Target, a proteinase inhibitor from Pectobacteriaceae: MKQLIIATLLSALSGGCMASSLRLPSAAELSGQWVLSGAEQHCDIRLNTDVLDGTTWKLAGDTACLQKLLPEAPVGWRPTPDGLTLTQADGSAVAFFSRNRDRYEHKLVDGSVRTLKKKA

Starting minibinder, 70 residues: SSFFAQFSLEQKREIFRQRLAALVERDPEKRVEVKGQSFNLRAYGENPEAVEAMPSSELTAFLEEMEKLQ

Backbone model:
Amino acid sequence: MKQLIIATLLSALSGGCMASSLRLPSAAELSGQWVLSGAEQHCDIRLNTDVLDGTTWKLAGDTACLQKLLPEAPVGWRPTPDGLTLTQADGSAVAFFSRNRDRYEHKLVDGSVRTLKKKA
Amino acid sequence: SSFFAQFSLEQKREIFRQRLAALVERDPEKRVEVKGQSFNLRAYGENPEAVEAMPSSELTAFLEEMEKLQ
Repeated sequence: MKQLIIATLLSALSGGCMASSLRLPSAAELSGQWVLSGAEQHCDIRLNTDVLDGTTWKLAGDTACLQKLLPEAPVGWRPTPDGLTLTQADGSAVAFFSRNRDRYEHKLVDGSVRTLKKKA
Repeated sequence: SSFFAQFSLEQKREIFRQRLAALVERDPEKRVEVKGQSFNLRAYGENPEAVEAMPSSELTAFLEEMEKLQ
């Protein structure tokens, strides 16, 4: 039963898509308006292409809202190959969000989930 | 550990790239858990600019967890 996945992946390999799922997206591709959600709350954020520091870009959002959903309110962000990271001013991670199609997910220490999704 | 604190940023990048390559060669789907989050190591090997974007403290945290995967 579990080996049927290998036969399905053979079809996917003929499409050549595995390498593209690990590609580092540009800041321009991910920039725009996003919603951070969790605990039945929603925070609007903007991922800007203005440089904050080095390879970290500026994030705009309501500090009080963000502090309710994350351990600290991020002020920056950067793309990663398998997701994106929201950061402090010095580039250190506040939260890493793993990409799953159009949803980005972060699991807190208590097991609760925070979701980032780009607005249409 | 503080072992990696003795290295410069570029030295940490070099060590990270070398250890990535070794781990991915043995297991192309290898993941490392850093501060409760799971990362695909091959993704960093295939995207050198992602390694260059990592601050020194993040490189240290990754290297410490990768040491456990020996």

The site combines target loops, carrying Leu22, Leu24, Thr55 and Pro81, with strands carrying Arg78, Phe96 and His106. The binder lays its second strand against Phe96 and His106, covers the loop residues with its second and third helices, and reaches Arg78 from its fourth. Every structure and binding verdict here comes from computation rather than measurement.

## Mutant 1: A53E

Binder Ala53, in helix 3, rests on target Thr55 and hydrogen-bonds to it through the backbone. With A53E, the complex is predicted to form less readily. Glutamate still touches Thr55 but loses the hydrogen bond, perhaps because a charge fits poorly beside target Leu24.

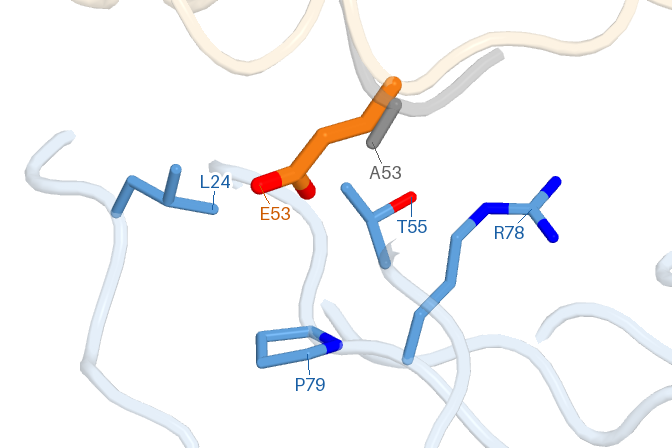
A53E near target Leu24, Thr55, Arg78 and Pro79, with the old side chain gray, the new one orange and target residues blue. The close-ups each come from a single predicted structure, whose polar contacts are dashed; the text counts only contacts that most of the models share.

## Mutant 2: E14Q

Binder Glu14, in helix 1, has no lasting contact with the target. All told, the E14Q variant is predicted to bind more strongly, and it becomes the parent sequence. Gln14 makes no steady contact either. Binder Pro55 now meets target Arg78, so any benefit is probably indirect.

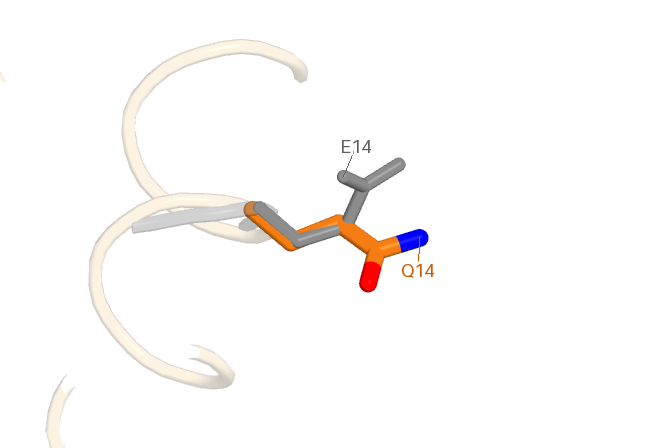
E14Q, with no target residue close enough to draw.

## Mutant 3: E46Q

Binder Glu46, in helix 2, only grazes target Leu22. Predicted affinity after E46Q: about unchanged, so the parent sequence stays. Glutamine grazes the same leucine, suggesting that the charge matters little here. Binder Glu58 also loses contact with target Phe96.

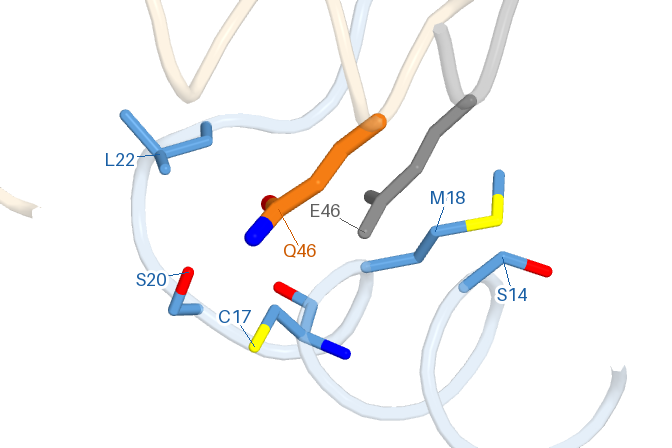
E46Q near target Cys17, Met18, Ser20 and Leu22.

## Mutant 4: K30E+F39Y

Binder Lys30 sits in a loop without steady target contact, while Phe39, in strand 2, lies against target Phe96. Bottom line on K30E+F39Y: poorer predicted binding. Tyr39 keeps the aromatic contact and Glu30 gains none, but binder Glu58 leaves Phe96. Either replacement could be responsible.

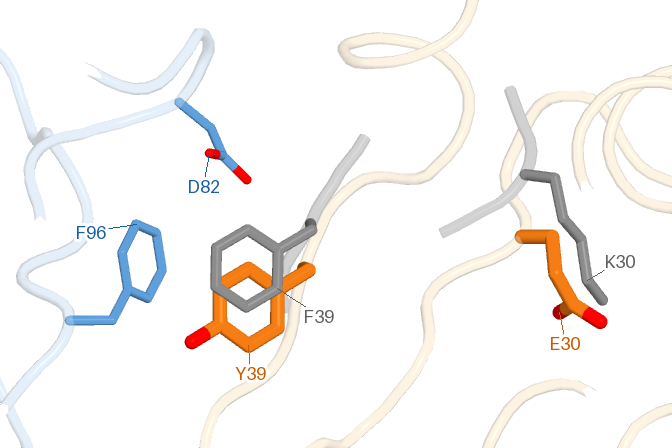
K30E+F39Y, with target Asp82 and Phe96.

## Mutant 5: F39Y

Here the only change is a hydroxyl on binder Phe39, the ring facing target Phe96. If the binder undergoes F39Y, the complex is expected to form less readily. The ring contact survives, and binder Gln37 and Asn47 gain packing against target His106 and Pro81, but Glu58 again loses Phe96. Tyrosine alone is thus unfavorable in this background, possibly because its hydroxyl is costly to bury.

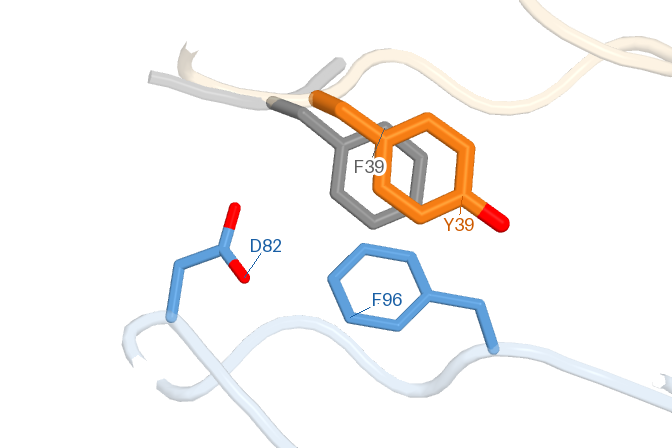
F39Y beside target Asp82 and Phe96.

## Mutant 6: R19L+F39Y+F62R

The same replacement opposite target Phe96 now accompanies changes at binder Arg19 (helix 1) and Phe62 (helix 4), neither in steady target contact. All told, R19L+F39Y+F62R binds more strongly in the model, and all three enter the parent sequence.

Tyr39 stays on Phe96, while Leu19 and Arg62 find no stable partners. Binder Gln37, Asn47 and Pro55 lose packing against target Phe96, Arg23 and Arg78, respectively. The contacts don't explain the gain, which belongs to the combination.

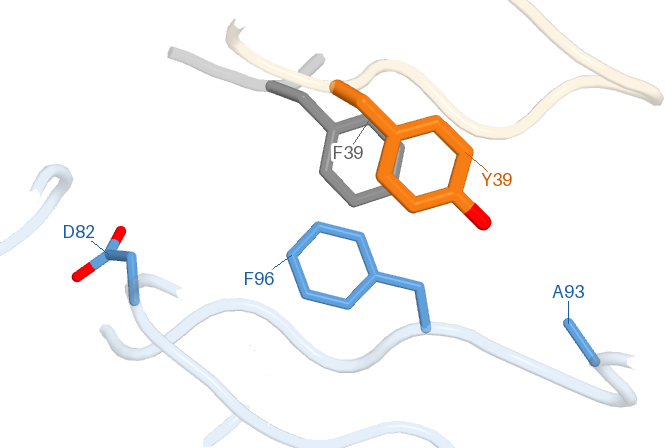
F39Y, from the triple mutant, near target Asp82, Ala93 and Phe96.

## Mutant 7: V24L+E46Q

Binder Val24, in helix 1, has no regular target partner, and Glu46 just brushes target Leu22. Computed affinity after V24L+E46Q: improved, making this the parent sequence. Gln46 now settles against Leu22, while the binder's new Leu24 stays unengaged. A neutral amide may suit that greasy neighbor, but E46Q alone made little difference earlier, so it cannot take sole credit.

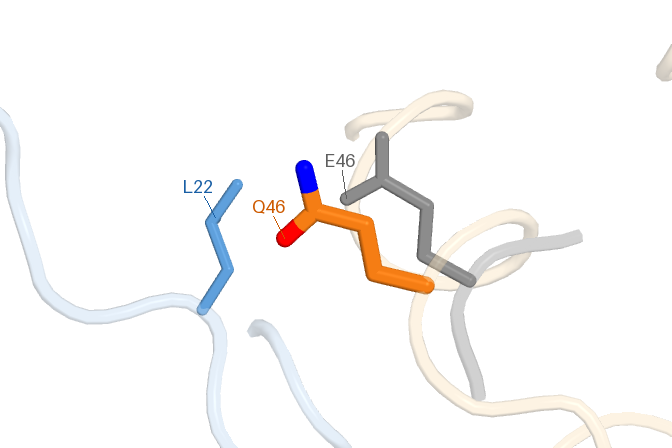
E46Q beside target Leu22.

## Mutant 8: K30E

This reverses the charge of binder Lys30, still without a steady target partner. Bottom line on K30E: predicted binding essentially unaffected, and lysine is kept. Glu30 makes no lasting contact either, which fits F39Y being the liability in mutant 4.

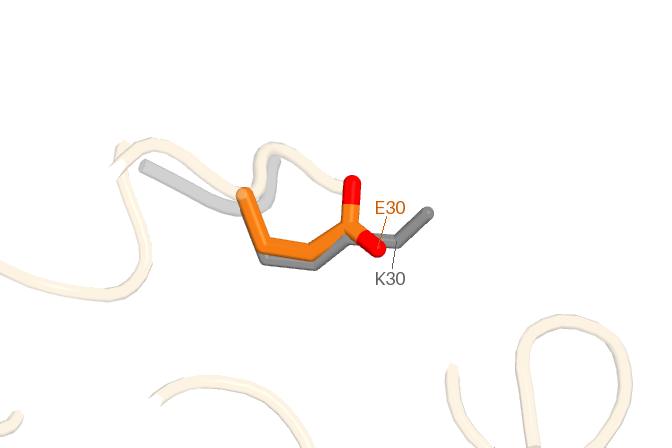
K30E, with no target residue near enough to show.

## Mutant 9: Y39F+E49D+A53K

Binder Tyr39 touches target Phe96, Glu49 in helix 3 leans on target Leu24, and Ala53 holds target Thr55. With Y39F+E49D+A53K, the complex is predicted to form far less readily.

Phe39 keeps its partner, but Asp49 loses Leu24, plausibly because it is one methylene shorter. Lys53 touches Thr55 without the backbone hydrogen bond, just as glutamate did. Both losses may contribute, despite binder Pro55 regaining target Arg78.

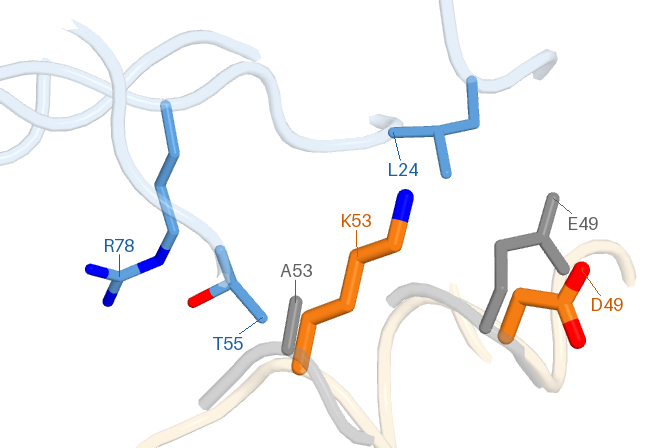
E49D+A53K near target Leu24, Thr55 and Arg78.

## Mutant 10: A43G+A53M

Binder Ala43, in helix 2, sits on target Pro81, and Ala53 contacts only target Thr55. All told, A43G+A53M is predicted to bind more strongly and becomes the parent sequence.

Met53 keeps the backbone hydrogen bond and spreads across target Leu24, Thr55 and Pro79, while Gly43 only skims target Leu22 and Pro81. The binder also shifts. Its Gln37 trades a hydrogen bond to the backbone of target Lys107 for ones to Val94 and Phe96, and meets Ala95. Binder Asn40 and Tyr44 lose their hydrogen bonds to target Asp82.

A flexible nonpolar chain at 53 probably suits this patch better than glutamate or lysine, although glycine may contribute by permitting the shift.

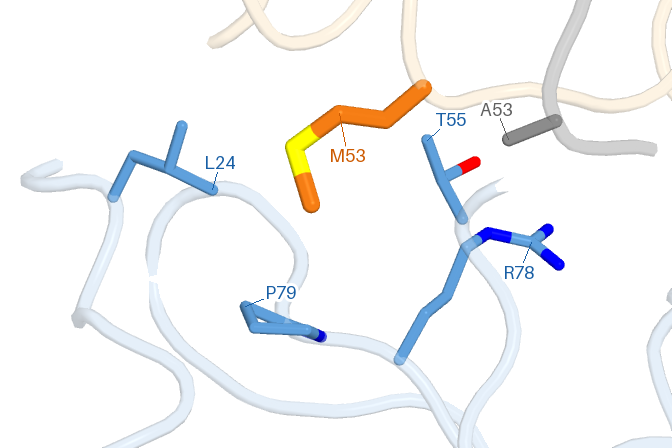
A53M among target Leu24, Thr55, Arg78 and Pro79.

## Mutant 11: Y39M+Y44M

Binder Tyr39 lies against target Phe96, and Tyr44, in helix 2, against target Pro81. Predicted affinity after Y39M+Y44M: greatly reduced. No reliable bound arrangement emerges. Flat rings pack well against phenylalanine and proline, and methionine may be a poor substitute at one or both positions.

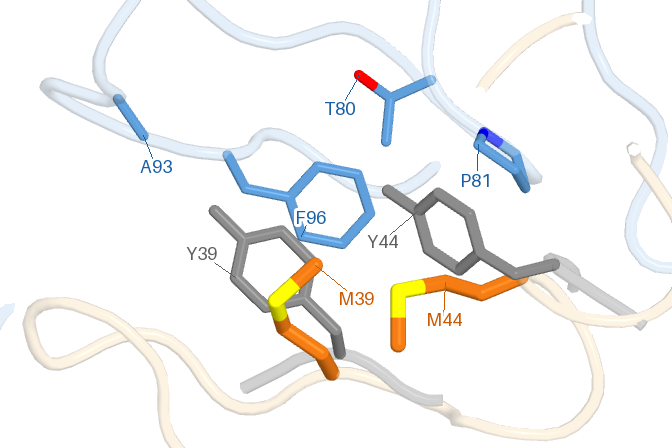
Y39M+Y44M laid onto the parent's pose, with target Thr80, Pro81, Ala93 and Phe96.

## Mutant 12: S57F+E58Q

In helix 4, binder Ser57 hydrogen-bonds to the backbone of target Asp90. Its neighbor Glu58 forms a salt bridge with target Arg78 and a hydrogen bond to the backbone of target Ala93. Bottom line on S57F+E58Q: much poorer predicted binding. The binder cannot be placed with confidence, likely reflecting the lost hydroxyl, the lost charge or the added bulk.

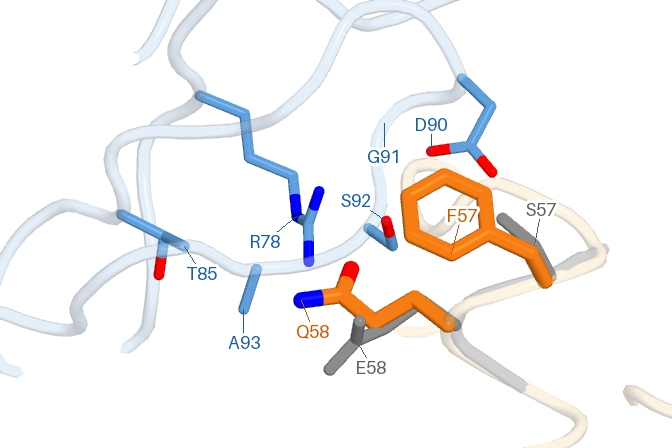
S57F+E58Q laid onto the parent's pose, near target Arg78, Asp90 and Ala93.

## Mutant 13: S38R+R42F

Binder Ser38, in strand 2, lightly touches target Phe96, and Arg42, in helix 2, rests on target Leu22. After S38R+R42F, the complex is expected to form far less readily. Its geometry is too uncertain to assign contacts. Arg38 might crowd the strand, or a rigid ring at 42 might not fit where a flexible chain did.

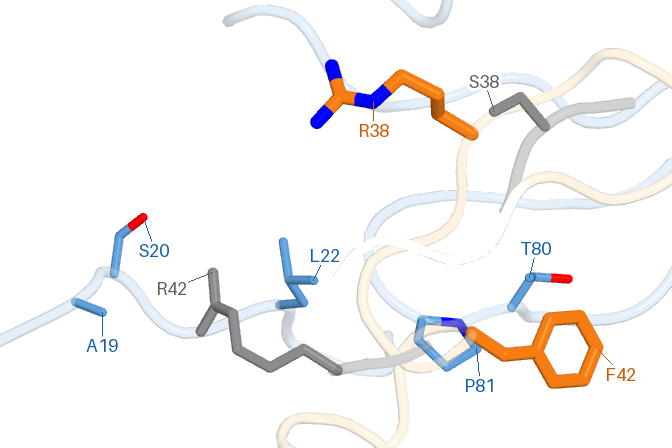
S38R+R42F laid onto the parent's pose, near target Ala19, Leu22 and Pro81.

## Mutant 14: S57A+E58R

These replacements remove the binder hydroxyl bonded to target Asp90 and reverse the charge facing target Arg78. All told, S57A+E58R is predicted to bind far more weakly, with no dependable pose. Repulsion between the arginines is plausible. Since alanine is small, bulk at 57 cannot explain both this result and mutant 12.

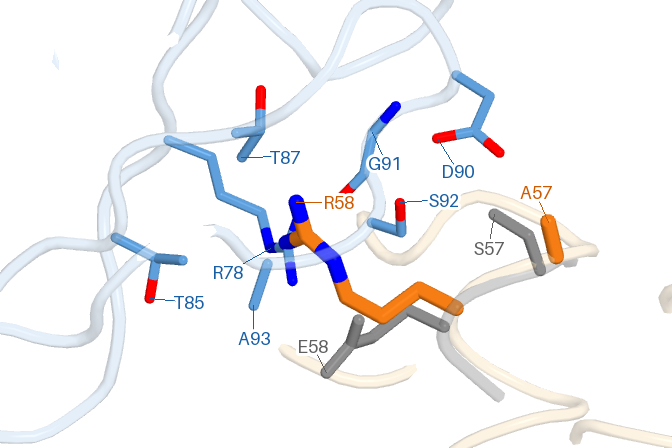
S57A+E58R laid onto the parent's pose, near target Arg78, Asp90 and Ala93.

## Mutant 15: P28K

Binder Pro28 is a loop residue with no persistent target contact. Modelled affinity after P28K: sharply reduced, with no trustworthy placement. Contacts don't explain this. Proline may restrain the loop and so help position the binding strand.

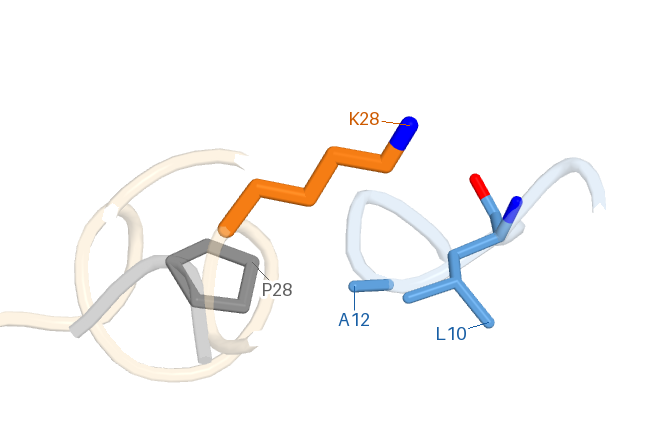
P28K laid onto the parent's pose, with target Leu10 and Ala12.

## Mutant 16: Y44K+S57K

Binder Tyr44 covers target Pro81, and Ser57 bonds to the backbone of target Asp90. Bottom line on Y44K+S57K: far poorer predicted binding, without a credible complex. Losing the ring or the short hydrogen-bonding side chain could be responsible, as could the added positive charge.

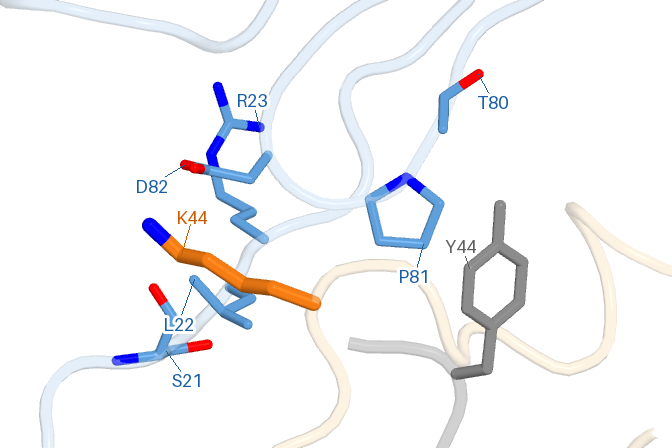
Y44K laid onto the parent's pose, near target Leu22, Arg23, Pro81 and Asp82.

## What the target wants

The best design is mutant 10, carrying E14Q+R19L+V24L+F39Y+A43G+E46Q+A53M+F62R. Its interface is confidently modelled, and it is predicted to bind far better than the start.

Final sequence: SSFFAQFSLEQKRQIFRQLLAALLERDPEKRVEVKGQSYNLRGYGQNPEAVEMMPSSELTARLEEMEKLQ

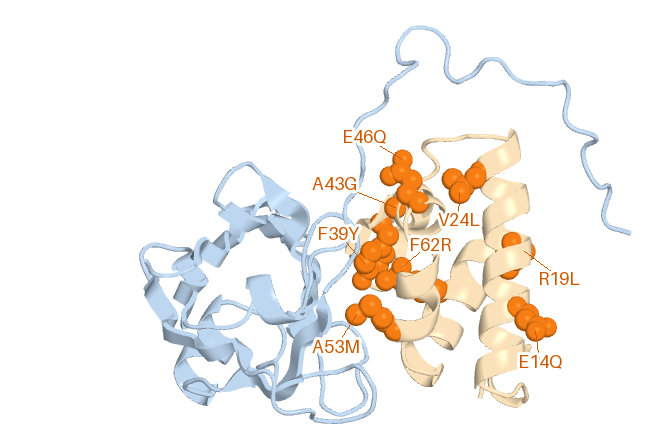
The final complex, with the target pale blue, the binder pale orange and side chains that differ from the start as orange spheres.

The predictions favor nonpolar coverage of target Leu24, Pro79 and Pro81, supplied by binder Tyr44, Ala50, Met53 and probably the methylenes of Glu49. Target Phe96 is met by an aromatic ring at 39, though tyrosine has no demonstrated advantage over phenylalanine. Binder Asn40 and Arg42 cover target Leu22.

Around these, the favored design uses polar side chains to grip the target's backbone: Gln37 at Val94 and Phe96, Asn47 at Leu22 and Leu24, and Ser57 at Asp90. Binder Glu58 pairs with target Arg78. Binder Arg62 also ends up near that arginine, so its like charge is not an obvious feature to copy.

The predictions argue against charge at 53 and against replacing Pro28, despite its lack of contacts. On the evidence of combined replacements only, they also discourage shortening Glu49, removing the rings at 39 and 44, placing arginine at 38 with phenylalanine at 42, and disturbing the Ser57 and Glu58 pair.